# Side-chain changes at the interface of a minibinder and an archaeal PsbP-domain protein

The target was a PsbP C-terminal domain-containing protein from a Thermoprotei archaeon, represented by the sequence: MSETSDQEFELFAAYKISIEYPSGWEIQIKALKRDQGVVSFKSKNEECVCTLTWGPLKGVQKKFSDPEEQAQSVIDGFREKSGIKDFALLEKRRLTINGHEAAMLRVKAKLKLGSLLSRTWLSSNIQALYLYCDETERYLIVYALSPPQEDDYLNIFSHMIQSLKCH

The starting design was a minibinder of 71 residues: KSVIIESDEDEAKTFKVIDSDGNEYIKNVADAIDAEEEAEIFDALDKMMNDDDFDVFLWLIKLDLKRLLKR

Folding the sequences together gives this model.
Amino acid sequence: MSETSDQEFELFAAYKISIEYPSGWEIQIKALKRDQGVVSFKSKNEECVCTLTWGPLKGVQKKFSDPEEQAQSVIDGFREKSGIKDFALLEKRRLTINGHEAAMLRVKAKLKLGSLLSRTWLSSNIQALYLYCDETERYLIVYALSPPQEDDYLNIFSHMIQSLKCH
Amino acid sequence: KSVIIESDEDEAKTFKVIDSDGNEYIKNVADAIDAEEEAEIFDALDKMMNDDDFDVFLWLIKLDLKRLLKR
């Protein structure tokens, strides 16, 4: 197993947005426009999914002046939502990604899943990055959902967000 | 494999896949996307613009979890 600890990465690129994702993960293009997109990357064992999404910067800027305000609003919402319980904030920080100010959060929570007939709570580790790109007038969000006791997905998420280019 | 959309059009029709050997394949976007799911996603993204109480982030998270459970 030690010989598989060196994770290789491959490229997704569209509309001057690019991100490296782990080799062998499945890519799911869910929505694809220049100014709005959703692309997911699913691990081979289907335990982890990372999603890249982008949209018009004006959509988030009418509520938030910067990515840290948006990240804080997400945290506050997790504390208030009825479909979320056992919330714990593990990390929140500012960082710079490809010359852009960004905000990152890591939380654990139980999320309510299923229909009215199925009431299942799933414990998840959630990592997210929020980044605003003035050059293309787009926001970007990268997030990862993984099992609550996982080490490998922390490093994978870190690689993915550091590789992110928005223009 | 690497996946590259080279189009400058607002709605690309094709994308390129490059495998580990360097072979290139052209794929249709329409074949890769579930049209009903895409429509729901665009409706959710538009709703975020018009409804201050709509949490598109949580909505996307639940969408991802539903797809994991179906597989």
């Amino acid at each position: 197993m030690s010989e598989t600890s060196d994770q290789e990465f491959e490229l997704f690129a569209a509309y001057k947005i690019s991100i490296e994702y782990p080799s062998g993960w499945e890519i799911q293009i869910k929505a694809l426009k220049r100014d709005q997109g959703v692309v997911s990357f699913k691990s081979k064992n289907e335990e982890c999914v990372c999603t890249l999404t982008w949209g018009p910067l004006k959509g988030v800027q009418k509520k938030f002046s910067d990515p840290e305000e948006q990240a804080q609003s997400v945290i506050d919402g997790f504390r208030e939502k009825s479909g979320i319980k056992d919330f714990a904030l593990l990390e929140k920080r500012r960082l710079t990604i490809n010359g852009h100010e960004a905000a990152m959060l890591r939380v654990k929570a139980k999320l309510k899943l299923g229909s009215l007939l199925s009431r299942t709570w799933l414990s998840s580790n959630i990592q997210a990055l929020y980044l605003y790109c003035d050059e293309t007038e787009r926001y970007l969000i990268v997030y990862a959902l993984s099992p609550p006791q996982e080490d490998d997905y922390l490093n994978i998420f870190s690689h993915m967000i550091q590789s992110l280019k928005c223009h | 494999k690497s996946v590259i959309i080279e189009s400058d059009e607002d709605e690309a029709k094709t994308f390129k896949v490059i495998d580990s050997d360097g072979n290139e394949y052209i794929k249709n976007v329409a074949d890769a996307i579930d049209a009903e799911e895409e429509a729901e996603i665009f409706d959710a993204l538009d709703k975020m613009m018009n409804d201050d109480d709509f949490d598109v982030f949580l909505w996307l998270i639940k969408l991802d979890l539903k797809r994991l459970l179906k597989r």

The site comprised a set of target strands with their flanking helices and loops. The binder's first strand paired with target Leu11 and Ala13, and the following loop met target Tyr15, Lys33 and Arg34. Its first helix crossed target Ala31, Gln36 and Val38, while its second lay on a largely nonpolar surface including target Phe78, Ile126, Tyr143 and Leu145.

All structures and changes in binding described here were computed, not measured. A script made each variant from the best design available at that point, termed the parent sequence.

## The two helices and the loop after the first strand

The first change, M49E, replaced a methionine in the binder's first helix that rested on target Gly59 and hydrogen-bonded through its backbone to target Lys62. With M49E introduced, the predicted affinity rose. The glutamate kept the Gly59 contact and formed a salt bridge with Lys62, suggesting that an acid suited this lysine-bearing edge of the site. The change was carried forward.

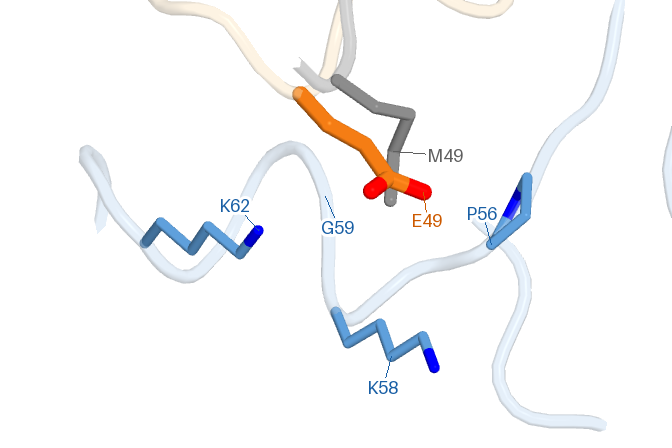
M49E beside target Gly59 and Lys62, with the old side chain in gray, the new one in orange and target residues in blue. Dashes in these pictures mark polar contacts in a single prediction; the text follows the consensus of the predictions, so the two can differ.

D10M/F57I replaced binder Asp10, a loop residue salt-bridged to target Arg34, and binder Phe57, which reached from the second helix to target Val74, Phe78 and Tyr143. The variant was predicted to bind far less avidly than the parent sequence. The methionine retained the backbone hydrogen bonds but not the salt bridge, and the isoleucine exchanged Val74 and Phe78 for target Tyr130 and Ile141. Loss of either the charge or the aromatic ring could have been responsible.

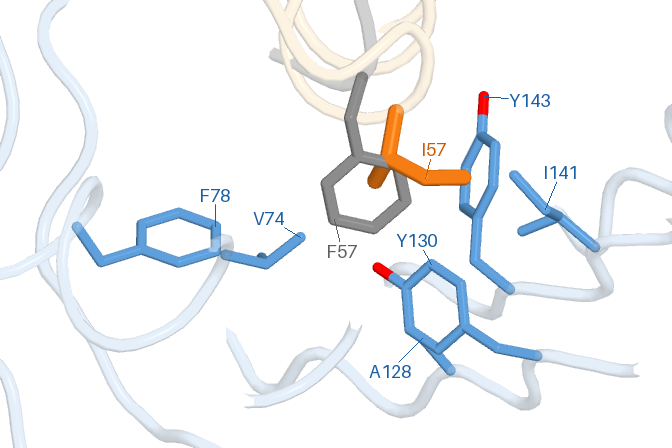
F57I among target Val74, Phe78, Tyr130, Ile141 and Tyr143.

A12I/L65Q altered binder Ala12, whose backbone bonded to target Tyr15, and binder Leu65, which nestled against target Leu113, Leu122 and Leu145. The modelled result was a far worse binder. The isoleucine touched Tyr15 without that hydrogen bond, and the glutamine retained only Leu113. A polar amide probably suited the leucine cluster poorly, although the loop change may also have contributed.

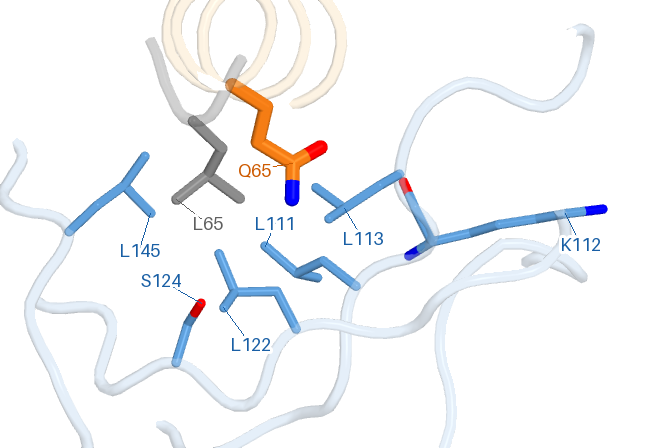
L65Q near target Leu113, Leu122 and Leu145.

F54M/F57A changed two residues of the binder's second helix. Phe54 had contacted target Val74, Gly77, Phe78, Lys81 and Ile84, sharing Val74 and Phe78 with binder Phe57. Predicted binding went down sharply. The methionine only grazed target Lys63, and the alanine scarcely reached target Tyr130, Ile141 and Tyr143. Together, the rings had apparently covered a surface that their replacements could not.

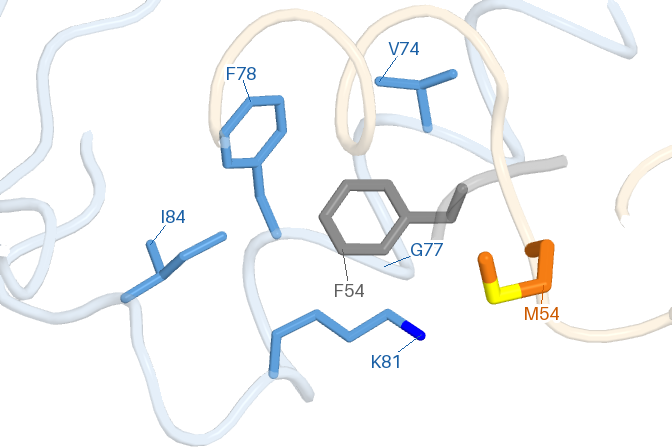
F54M with target Val74, Gly77, Phe78, Lys81 and Ile84.

L45F/I61P involved both binder helices, where Leu45 touched target Gln36 and Ile61 lay against target Ile126, Tyr143 and Leu145. The variant lost much of its predicted affinity. The phenylalanine added contact with target Val38, whereas the proline no longer reached Ile126. Proline lacks the backbone NH needed for helical hydrogen bonding and may have distorted the second helix, though its effect was not isolated.

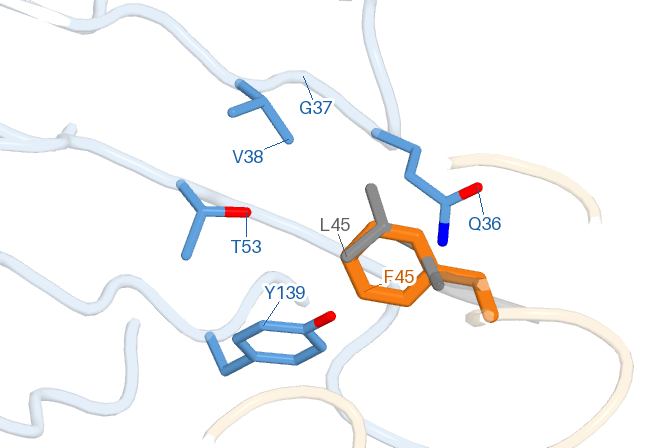
L45F beside target Gln36 and Val38.

## The binder's strands and the face of the second helix

V3L/K66Y replaced binder Val3, which paired with the target strand and touched target Phe12 and Ile27, and binder Lys66, which only brushed target Gly114. With these changes introduced, the computed affinity fell. The leucine kept the valine's partners and the tyrosine found no stable contact, while hydrogen bonds from binder Lys1 to target Tyr21 and from binder Ser2 to target Leu11 disappeared. The longer leucine may have unsettled the strand, but the tyrosine could not be excluded as a cause.

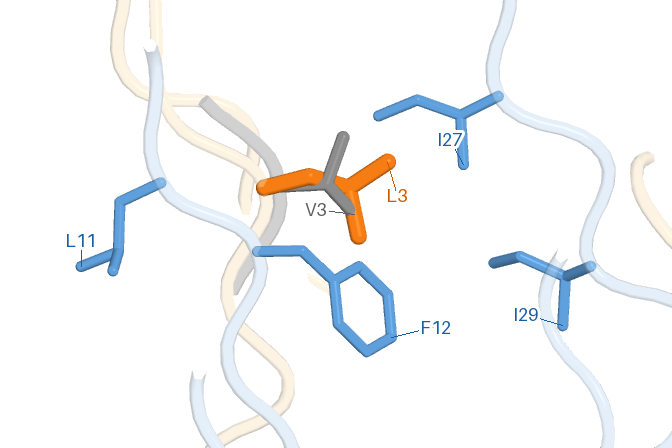
V3L near target Leu11, Phe12 and Ile27.

K1M changed the binder's first residue, whose backbone hydrogen-bonded to target Glu10 and Tyr21. The variant was expected to bind about as well as the parent sequence, which was retained. Methionine made the same bonds, consistent with their not requiring the lysine side chain.

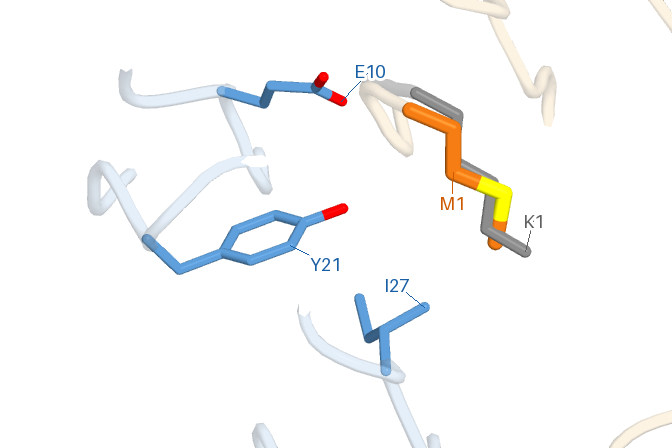
K1M beside target Glu10 and Tyr21.

L60Y/L65W replaced binder Leu60, which lay against target Tyr143 and bonded to it through the backbone, and binder Leu65 in the target's leucine cluster. The prediction was a far worse binder. The tyrosine reached target Val38 but lost the backbone bond. The tryptophan gained a hydrogen bond to target Ser124 but left target Leu113. One or both rings were perhaps too bulky for the helix to seat as before.

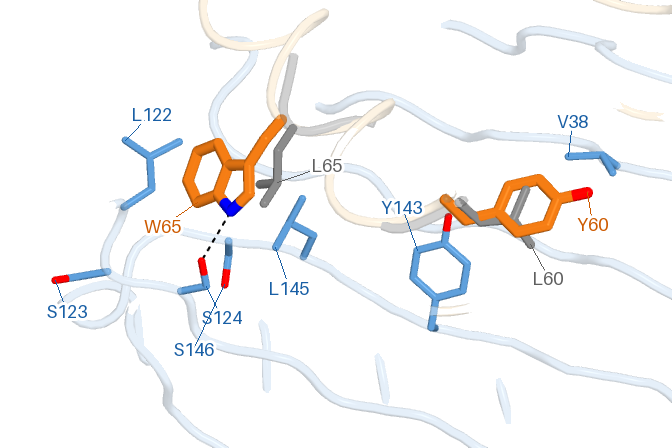
L60Y and L65W among target Val38, Leu122, Ser124, Tyr143 and Leu145.

K1Y/F15Y altered binder Lys1, with its backbone bonds to target Glu10 and Tyr21, and binder Phe15, a second-strand residue resting on target Ile29. Predicted binding stayed put, and the variant was not adopted. Binder Tyr1 kept only the Tyr21 bond, binder Tyr15 still met Ile29, and binder Asp64 gained packing against target Tyr143. These differences may have been minor or may have offset one another.

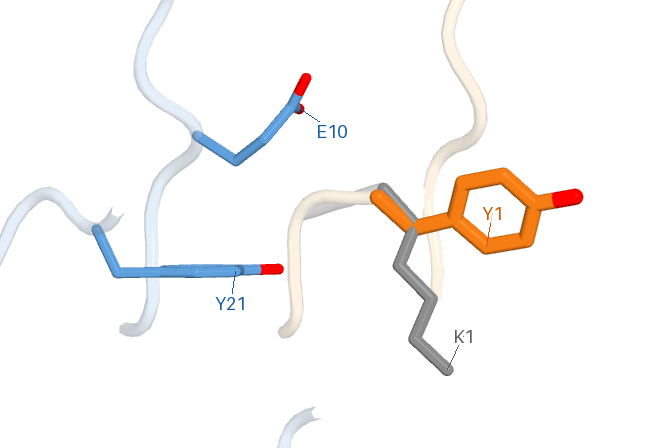
K1Y beside target Glu10 and Tyr21.

F54I exchanged only the binder ring that spanned target Val74, Gly77, Phe78, Lys81 and Ile84. The variant lost affinity in the model. Isoleucine retained all of these partners except Ile84, and some contacts at the binder's amino terminus also disappeared. In keeping with the earlier methionine variant, this patch seemed to prefer a broad aromatic face to an aliphatic chain.

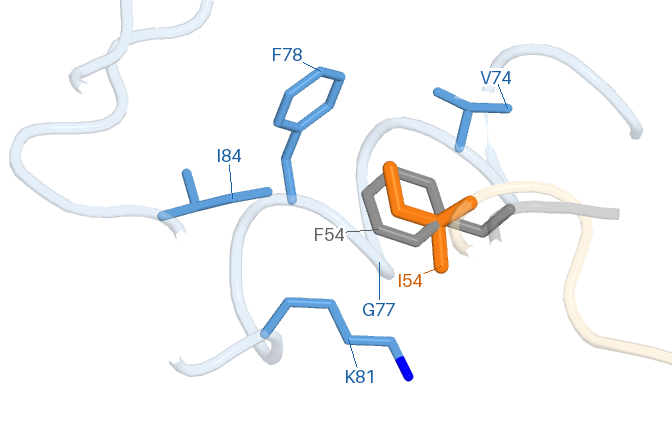
F54I with target Val74, Gly77, Phe78, Lys81 and Ile84.

D64S replaced an aspartate in the binder's second helix that formed a salt bridge with target Lys30, hydrogen-bonded to target Thr51 and Tyr143, and touched target Val49 and Leu145. With D64S introduced, the predicted affinity fell steeply. Serine preserved only the bond to Tyr143. Being short and uncharged, it presumably could not sustain this polar network, and a new salt bridge from binder Glu37 to target Lys30 did not compensate.

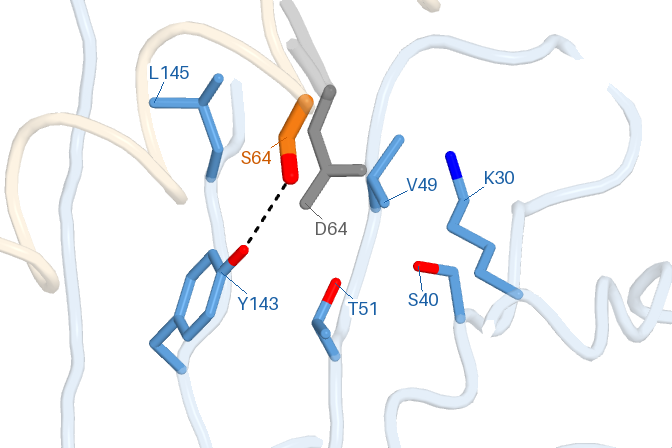
D64S among target Lys30, Val49, Thr51 and Tyr143.

K1G/F15Y again changed binder Lys1, next to target Glu10 and Tyr21, and binder Phe15, on target Ile29. The variant was predicted to bind more avidly than the parent sequence, and both changes were carried forward alongside M49E. Both positions kept their partners, and binder Asp64 gained packing against target Tyr143, as it had with K1Y/F15Y. Comparison of those variants suggested that glycine suited the terminus better than tyrosine, but the contacts did not explain the gain over the parent sequence.

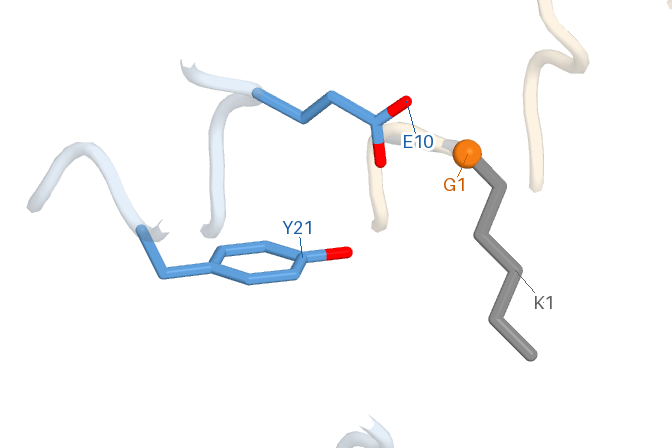
K1G beside target Glu10 and Tyr21.

## Charged positions and their nonpolar neighbours

R67A removed an arginine of the binder's second helix that lay against the similarly charged target Lys30. The computed result was essentially no change in binding, and the parent sequence stood. The alanine made only glancing contact with target Lys42. Relief of repulsion may have balanced the loss of packing.

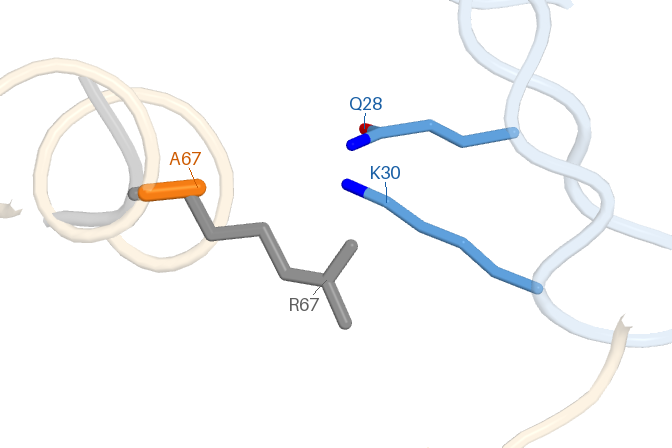
R67A near target Gln28 and Lys30.

D10N/I61F changed binder Asp10, the salt-bridge partner of target Arg34, and binder Ile61, seated on target Ile126, Tyr143 and Leu145. Predicted binding went down. The asparagine kept the backbone bonds but lost the ion pair. The new phenylalanine reached target Phe78 while binder Phe57 lost it, so competition between rings, the missing charge or both may have been at work.

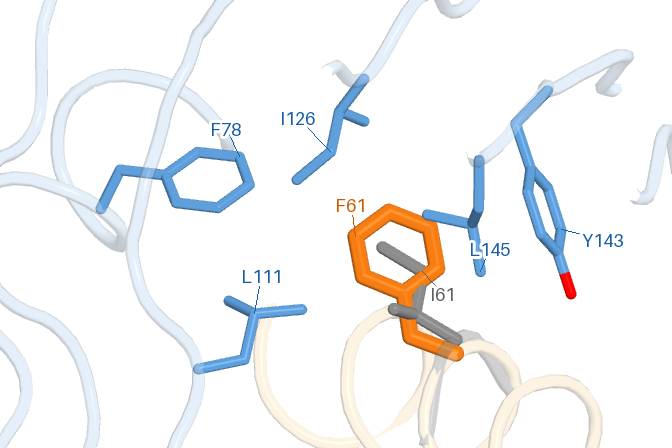
I61F among target Phe78, Ile126, Tyr143 and Leu145.

A12P/I41T replaced binder Ala12, bonded through its backbone to target Tyr15, and binder Ile41, which touched target Lys30, Ala31 and Val38 from the first helix. The variant lost predicted affinity. The proline gave up the Tyr15 bond, binder Asp10 lost its backbone bonds and salt bridge, and the threonine no longer met Lys30. A reshaped loop and reduced helix packing were both plausible causes.

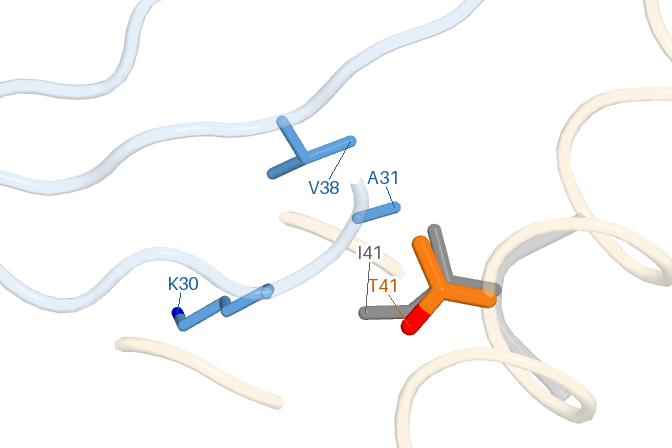
I41T beside target Lys30, Ala31 and Val38.

D55E lengthened an acid in the binder's second helix that paired with target Lys81. With D55E introduced, the modelled affinity held steady, and the change was not kept. Glutamate formed the same salt bridge, probably because the flexible lysine could accommodate either length.

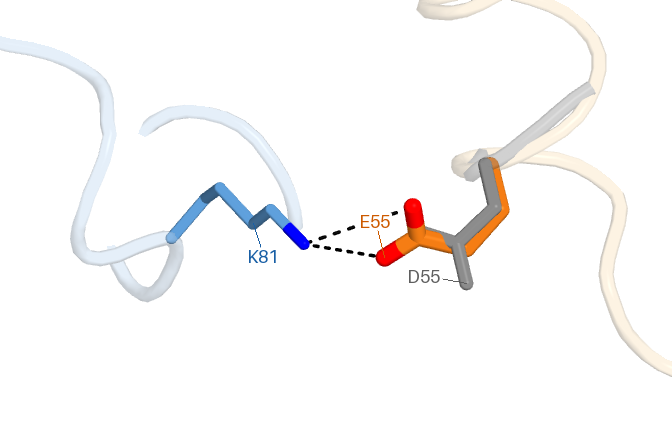
D55E opposite target Lys81.

E11V/D53S replaced binder Glu11, salt-bridged to target Lys33, and binder Asp53, which paired with target Lys63 and contacted target Phe64 and Ser73. The variant was predicted to bind about as well as the parent sequence and was not adopted. Both replacements merely skimmed the target, and both salt bridges were gone. These ion pairs may have contributed little, as is common where water competes for the charges.

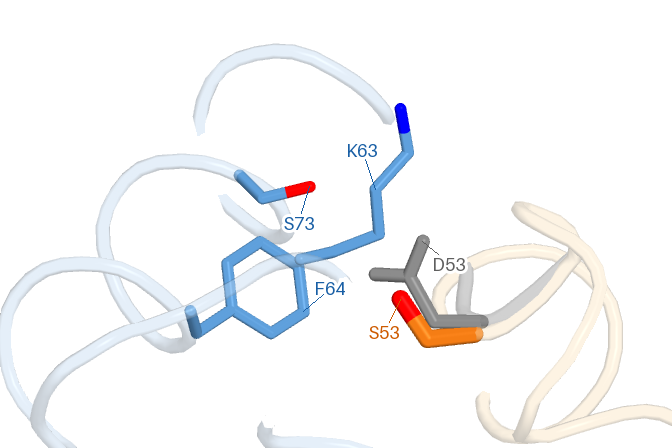
D53S near target Lys63, Phe64 and Ser73.

## The interface as a whole

The best design carried K1G/F15Y/M49E and was predicted to bind far better than the starting design, with a confidently modelled interface. Its sequence was: GSVIIESDEDEAKTYKVIDSDGNEYIKNVADAIDAEEEAEIFDALDKMENDDDFDVFLWLIKLDLKRLLKR

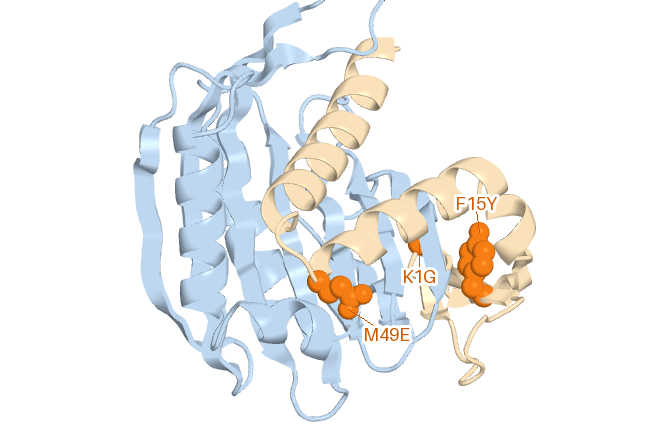
The final complex, with the target in pale blue, the binder in pale orange and side chains differing from the start as orange spheres.

The predictions favored a binder whose second helix combined close nonpolar packing with a well-placed acid. Single changes supported binder Asp64, engaging target Lys30, Thr51 and Tyr143, and an aromatic residue at binder position 54, facing target Val74 and Phe78. They also supported Glu49 in the first helix, opposite target Lys62. Paired changes suggested, less directly, keeping binder Ile41, Phe57, Leu60, Ile61 and Leu65, along with Val3 in the paired strand and Asp10 and Ala12 in the loop. Binder Gly1 and Tyr15 were favored in combination, whereas binder positions 11, 53, 55 and 67 tolerated the replacements tried.

The predictions argued against trading the second helix's aromatic rings for aliphatic chains, or its Asp64 for a small neutral residue. With less certainty, they also disfavored proline in that helix or the contact loop, polar residues at binder positions 41 and 65, and bulky rings where leucine or isoleucine already fitted.